Researcher: A target tryptophan lies at one end of this site, with a binder arginine resting against it. The target is a carboxymuconolactone decarboxylase-like domain-containing protein from Variovorax, and the design is a 68-residue minibinder.

Target: MSAPPNIASAVVTLHRCVAQAGLGADLIGLARLRVAQIHRCDARIDTHFLSLIGASVSMEKLASVAHWRESGTALAPSEQATLAWAEALAPRTAPPISDALHQQIAAVLGHEQLVGLSLAIALENALSRTRWP

Starting design: DPERERRVRRARRKIDRFFRRLPEPDPIAERNANRALDILVGRGAPIEAVEVVMDEILRALALRFGLR

Predicted complex (target, then binder):
């Protein structure tokens, strides 16, 4: 019978556009997992966790995402930048991004990658808030 | 649907206004924000979802550019 109107198709297409910004699917997935954790959206957390397992991201890395700053798990500079950016943008009460943080992240990620990552984070904020399937 | 069309136009005006206010042009960010709106509308996403997603996108870009 009828499926819900085209939200799923639009979400898939938006994610494809973000991937075309040259940022790897694993980095986008890590960012989205962190955003879902910040909003405590269990359904979205489970979705991203399963997707990252399917992409062979190690269980050690996945377990460390929520507390990555304090964990002993080695993360690549791009992974650290991605998680830091997700933490900076995701909270509803997020303060303005300092020049120092922006410069730090920009030293690791290019401008187009940062735009794409910011859009991925915004999309996940919307999904985790509205709990869309 | 006249109401949907009106709310889509309002969303597009928000994008235009945001990028007009930037101290320097950012054509990559502007293209991506407009493309996101076009995709949501073209795929028939509910207008409420369109508004929520676009508001989140503009908020994330405002934070990225140090705007409030």

Modeller: All structures and binding effects here are computed, not measured.

Researcher: The first trial is N32L. In binder helix 2, N32 lies against target V115 and L119. Is the mutation favourable or unfavourable for binding?

Modeller: Favourable, by prediction, so it enters the working design. L32 only grazes target C17, V115 and L119, and binder I28 loses V115, so added contact doesn't explain the gain. Leucine may suit these nonpolar surroundings better than an amide.

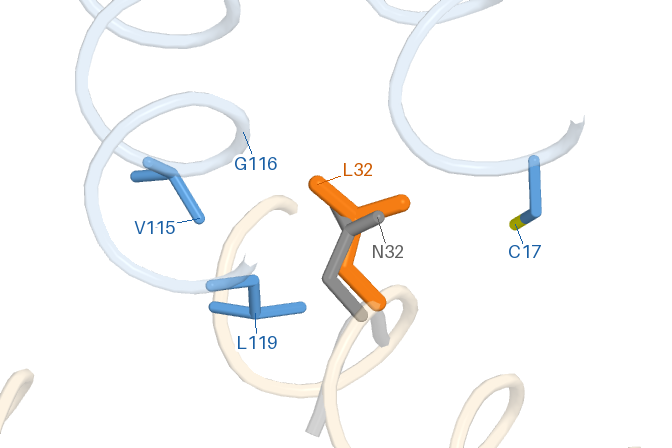
N32L beside target C17, V115 and L119, with the old side chain gray, the new one orange and target residues blue. Dashes in these pictures mark polar contacts in a single prediction; the text follows the consensus of the predictions, so the two can differ.

Researcher: Binder I39 touches target T13, L14 and C17, while V52, in helix 3, touches target W132. Which direction does binding take with I39N/V52W?

Modeller: Steeply downward, the prediction says. N39 retains only T13, and W52 meets target P4, I7, A126 and T130. Binder R43 and A49 also lose contacts. Lost hydrophobic cover or the bulky ring could be responsible.

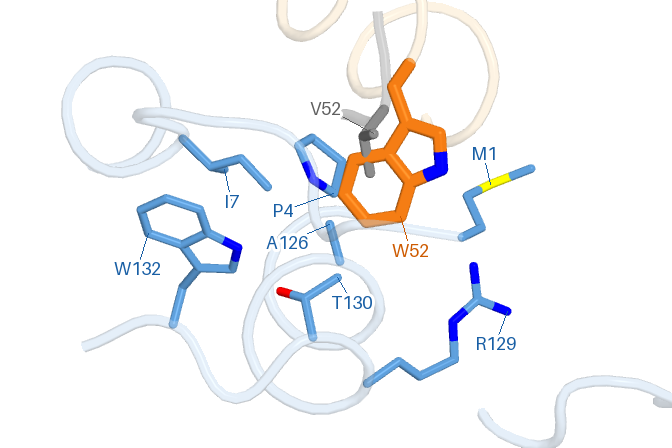
V52W among target P4, I7, A126, T130 and W132.

Researcher: I'm considering ordering A60M/L63V. In binder helix 3, A60 skims target L89, S118 and A122, and L63 rests on target L89 and A94. Does it bind better or worse than the working design?

Modeller: Much worse; predicted binding drops. M60 reaches target L89, I121, A122 and N125, V63 trades A94 for I97, and binder R59 loses its hydrogen bond to the target's P91 backbone. Methionine might crowd the interface, or valine might weaken the helix.

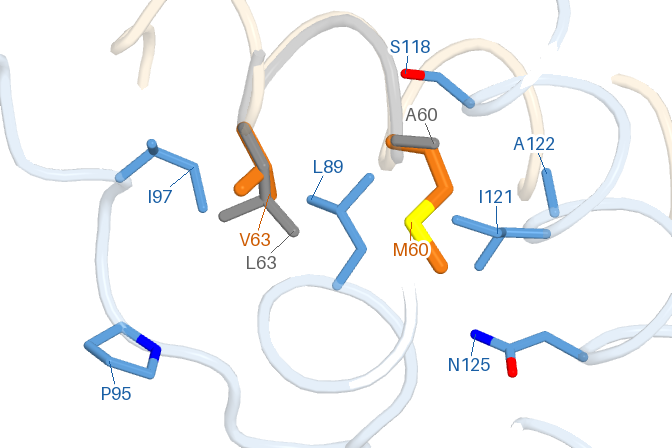
A60M/L63V with target L89, I97, I121, A122 and N125.

Researcher: R43, in binder helix 2, touches target A10 and hydrogen-bonds to T13. How does binding shift, if at all, with R43E?

Modeller: It isn't expected to shift, so R43 stays. Glutamate hydrogen-bonds to target S9 and T13 and lies against S9 and A10. Those hydroxyls can probably partner either charge.

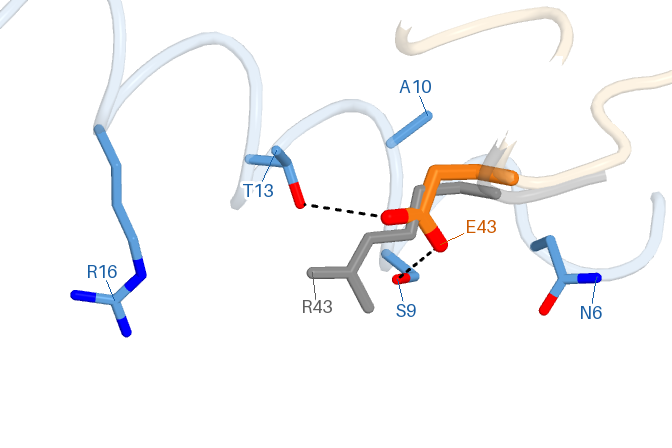
R43E near target S9, A10 and T13.

Researcher: I28, early in binder helix 2, leans on target E112. Is I28V favourable or unfavourable?

Modeller: Neither; it is modelled as neutral. Valine still reaches E112, suggesting that isoleucine's extra carbon adds little.

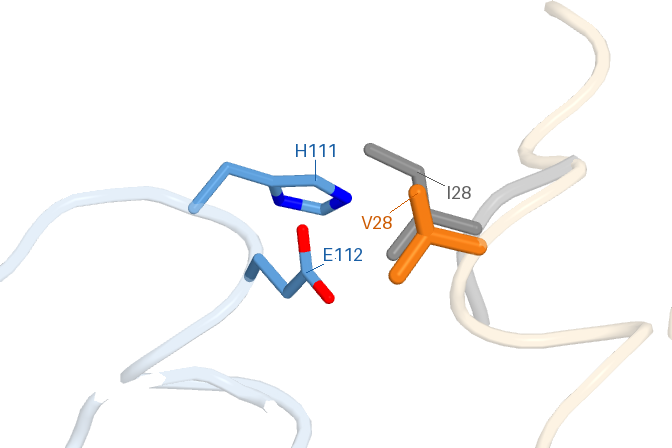
I28V beside target H111 and E112.

Researcher: Binder I39 covers target T13, L14 and C17, and A49, in helix 3, meets target I7 and W132. Which way does I39L/A49F move binding?

Modeller: In no clear direction, as computed, and neither mutation is kept. L39 preserves its partners, while F49 adds target L127. Binder P46 gains target I7, but binder R64 loses target L114. Small effects may cancel.

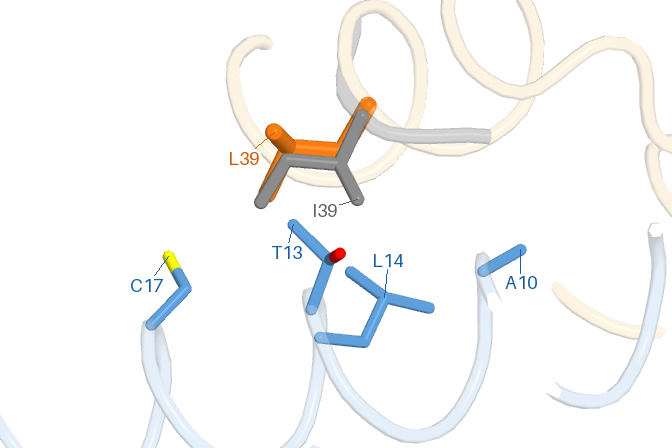
I39L against target T13, L14 and C17.

Researcher: A29, in binder helix 2, sits against target V115. If I order A29M, should I expect better or worse binding?

Modeller: Far worse, by prediction. The variant can't be placed reliably, so its contacts are unknown. Possibly there is too little room beside V115 for a long side chain.

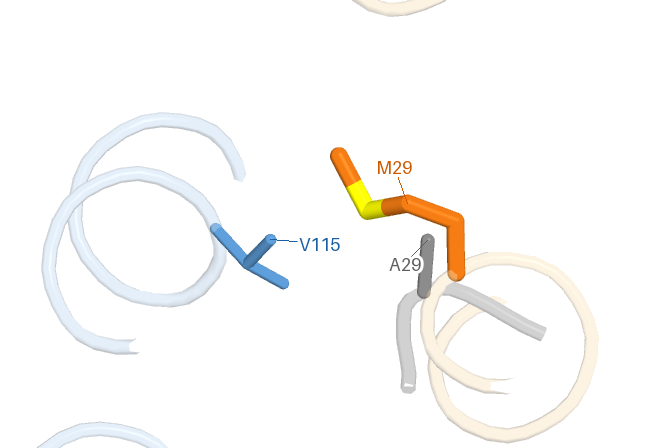
A29M with target V115.

Researcher: Binder A49 touches target I7 and W132, and R64, at the other end of helix 3, lies against target W85 and L114. Does binding shift with A49F/R64L?

Modeller: Predicted binding shifts upward, and both mutations join N32L in the working design. F49 contacts target I7, V11, L127 and T130, while L64 keeps W85 and L114 and adds V115. Both patches are largely nonpolar, which plausibly suits these side chains. The neutral I39L/A49F result hints that R64L matters, but neither mutation is isolated.

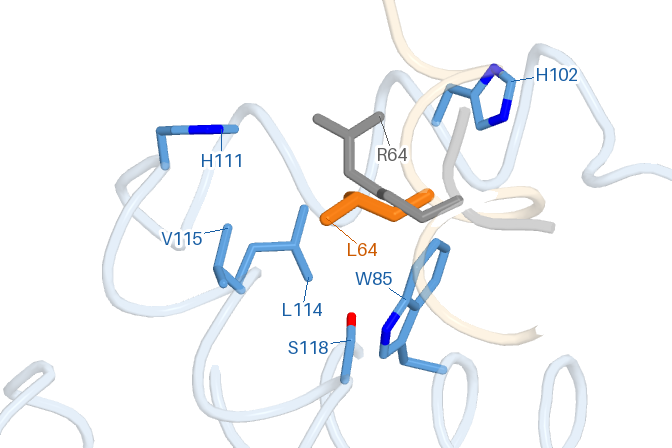
R64L among target W85, L114 and V115.

Researcher: Binder R43 now hydrogen-bonds to target S9 and T13 and touches S9 and A10. Is R43E favourable in this setting?

Modeller: It again looks neutral in the prediction. Glutamate reproduces those contacts, so the sign of the charge seems unimportant.

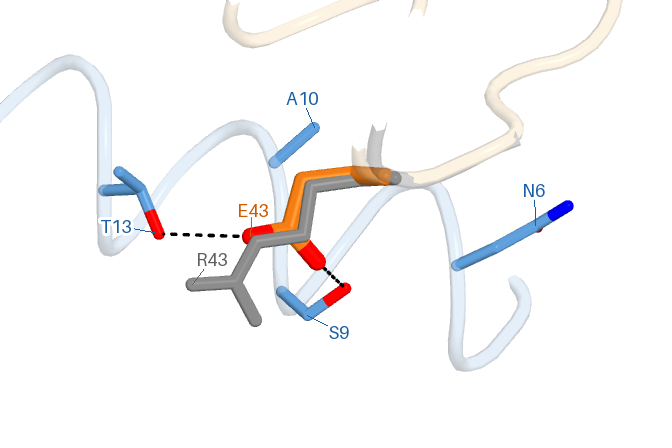
R43E alongside target N6, S9, A10 and T13.

Researcher: Binder I39 contacts target T13, L14 and C17, and binder L63 contacts target L89, A94 and I97. What is the direction of any change with I39A/L63R?

Modeller: No change is predicted. A39 keeps only T13. R63 retains L89 and I97 and hydrogen-bonds to the target backbone at A88 and P95, which might compensate. Since A39 sheds the same contacts as N39, that loss alone probably doesn't explain the earlier I39N/V52W drop.

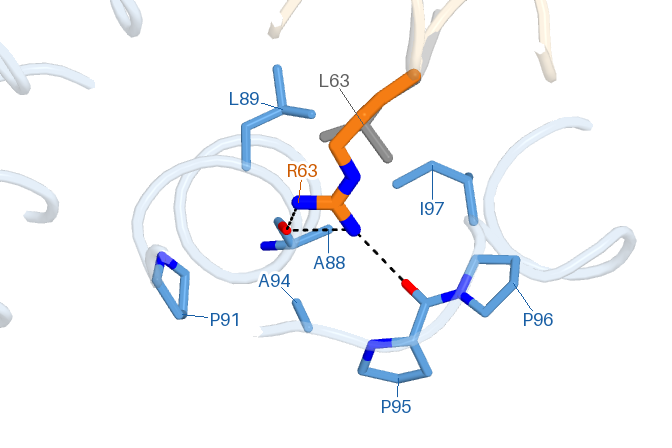
L63R with target A88, L89, P95 and I97.

Researcher: What about ordering L63R/G66A? Binder L63 has those same partners, and G66, late in helix 3, has no lasting target contact. Better or worse?

Modeller: Neither; computed binding is about the same. R63 again bonds to the backbone of target A88 and P95, and A66 finds no consistent partner. The new bonds may only repay the cost of partly burying a charge.

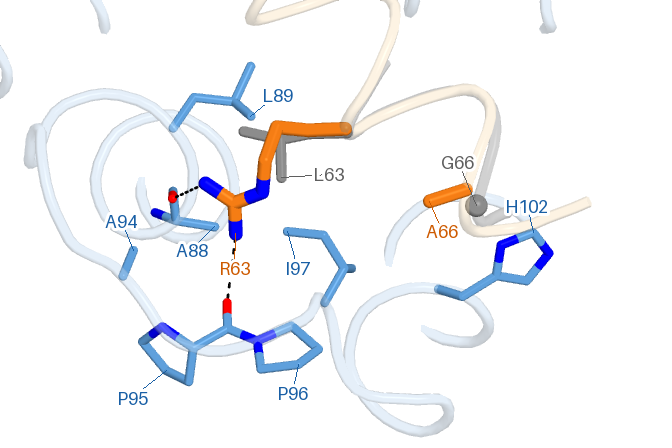
L63R/G66A near target A88, L89, P95, I97 and H102.

Researcher: Returning to binder R43, with its bonds to target S9 and T13, could you tell me how R43H shifts binding?

Modeller: It doesn't, as modelled. Histidine makes the same hydrogen bonds and also rests on target S9 and A10. Quite different polar side chains apparently serve here.

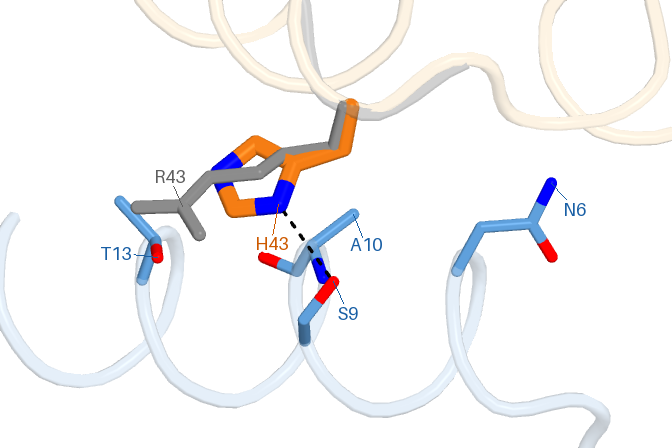
R43H beside target S9, A10 and T13.

Researcher: D26V/G44D alters the binder's loops. D26 touches and hydrogen-bonds to target H111, and the G44 backbone bonds to target N6. Favourable or unfavourable?

Modeller: Neither, by prediction. V26 loses the bond and merely brushes H111, suggesting that interaction is dispensable. D44 keeps the N6 bond, which needs no particular side chain.

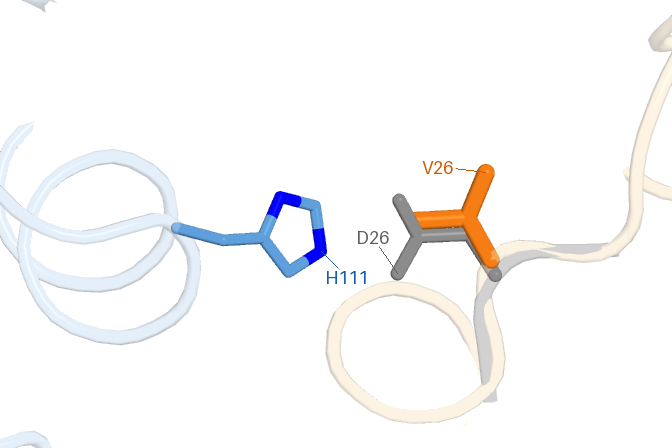
D26V next to target H111.

Researcher: Binder G66 has no regular partner on the target. Does G66A alone move binding either way?

Modeller: No movement is predicted, and A66 gains no stable contact. That suggests L63R is also roughly neutral, with nothing masked in L63R/G66A.

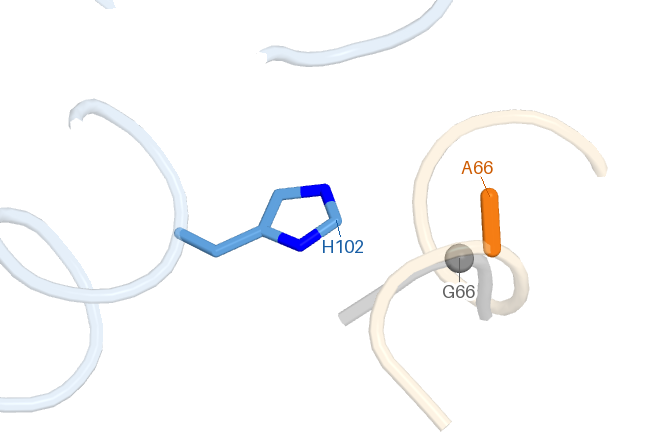
G66A with target H102.

Researcher: Binder A60 now rests against target S118. Would A60I be a better or worse binder to order?

Modeller: Expected binding is about the same. I60 adds target L89 and A122, and binder R31 forms a salt bridge with target E112. However, binder V53 and E56 lose target A126, and binder L63 loses target I97, perhaps an even trade. Some extra bulk seems to fit, so size alone is a doubtful explanation for A60M/L63V.

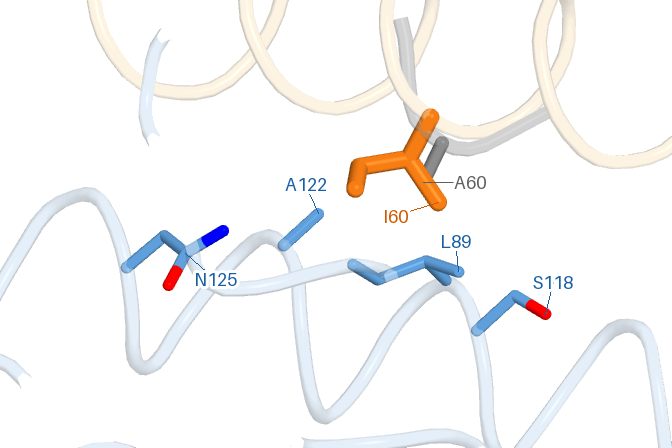
A60I among target L89, S118 and A122.

Researcher: In binder helix 3, E56 touches target A122, N125 and A126, hydrogen-bonds to N125 and forms a salt bridge with R129. Binder F65 just brushes target H111. How does binding shift with E56P/F65Y?

Modeller: The prediction shows no real shift. P56 keeps only A122, and Y65 has no persistent contact. Binder R59 exchanges its bonds to the target backbone at L89 and P91 for one at A94. The contacts don't explain this tolerance, especially as proline usually disrupts helices.

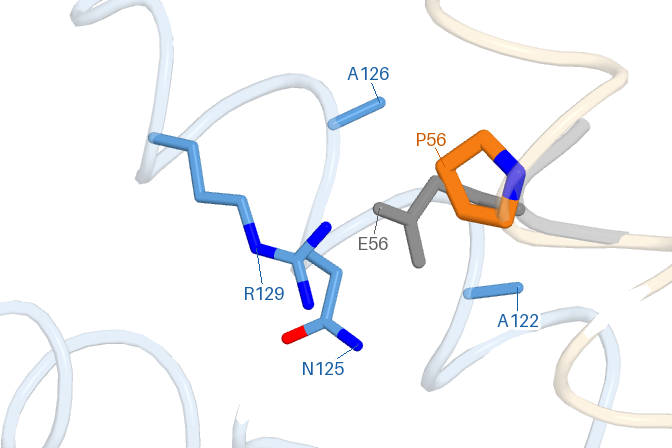
E56P facing target A122, N125, A126 and R129.

Researcher: Which design is best overall?

Modeller: The one carrying N32L/A49F/R64L. It is predicted to bind far better than the start, with a confidently modelled interface.

Final design: DPERERRVRRARRKIDRFFRRLPEPDPIAERLANRALDILVGRGAPIEFVEVVMDEILRALALLFGLR

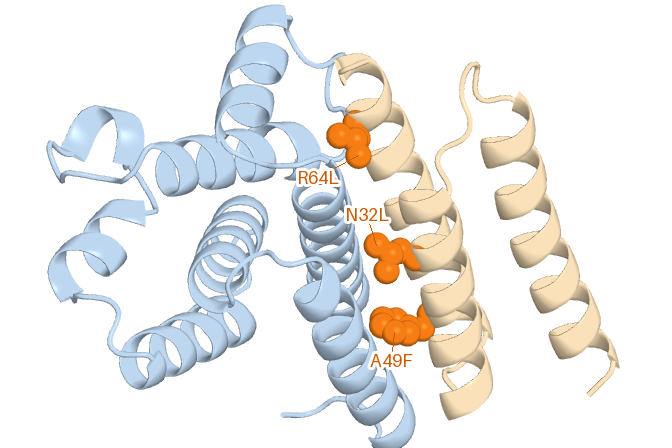
The final complex, with the target pale blue, the binder pale orange and the N32L/A49F/R64L side chains as orange spheres.

Researcher: What does this target want from a binder?

Modeller: The predictions favour a hydrophobic face across helices 2 and 3. Binder L32 sits by target V115, F49 by target I7, V11 and L127, and L64 by target W85, L114 and V115, though F49 and L64 show a gain only as a pair. Binder I39 and L40 cover target L14, while binder V53, I57 and L61 cover target L119 and L123; of these, only I39 is varied.

On the binder's polar edge, position 43 accepts arginine, glutamate or histidine, each bonding to target S9 and T13, and position 63 takes leucine or arginine. The predictions favour keeping position 29 small and avoiding I39N/V52W and A60M/L63V, where blame can't be assigned to a single mutation. Extra contacts alone don't reliably improve predicted binding: the gains come with nonpolar side chains facing nonpolar patches of the target.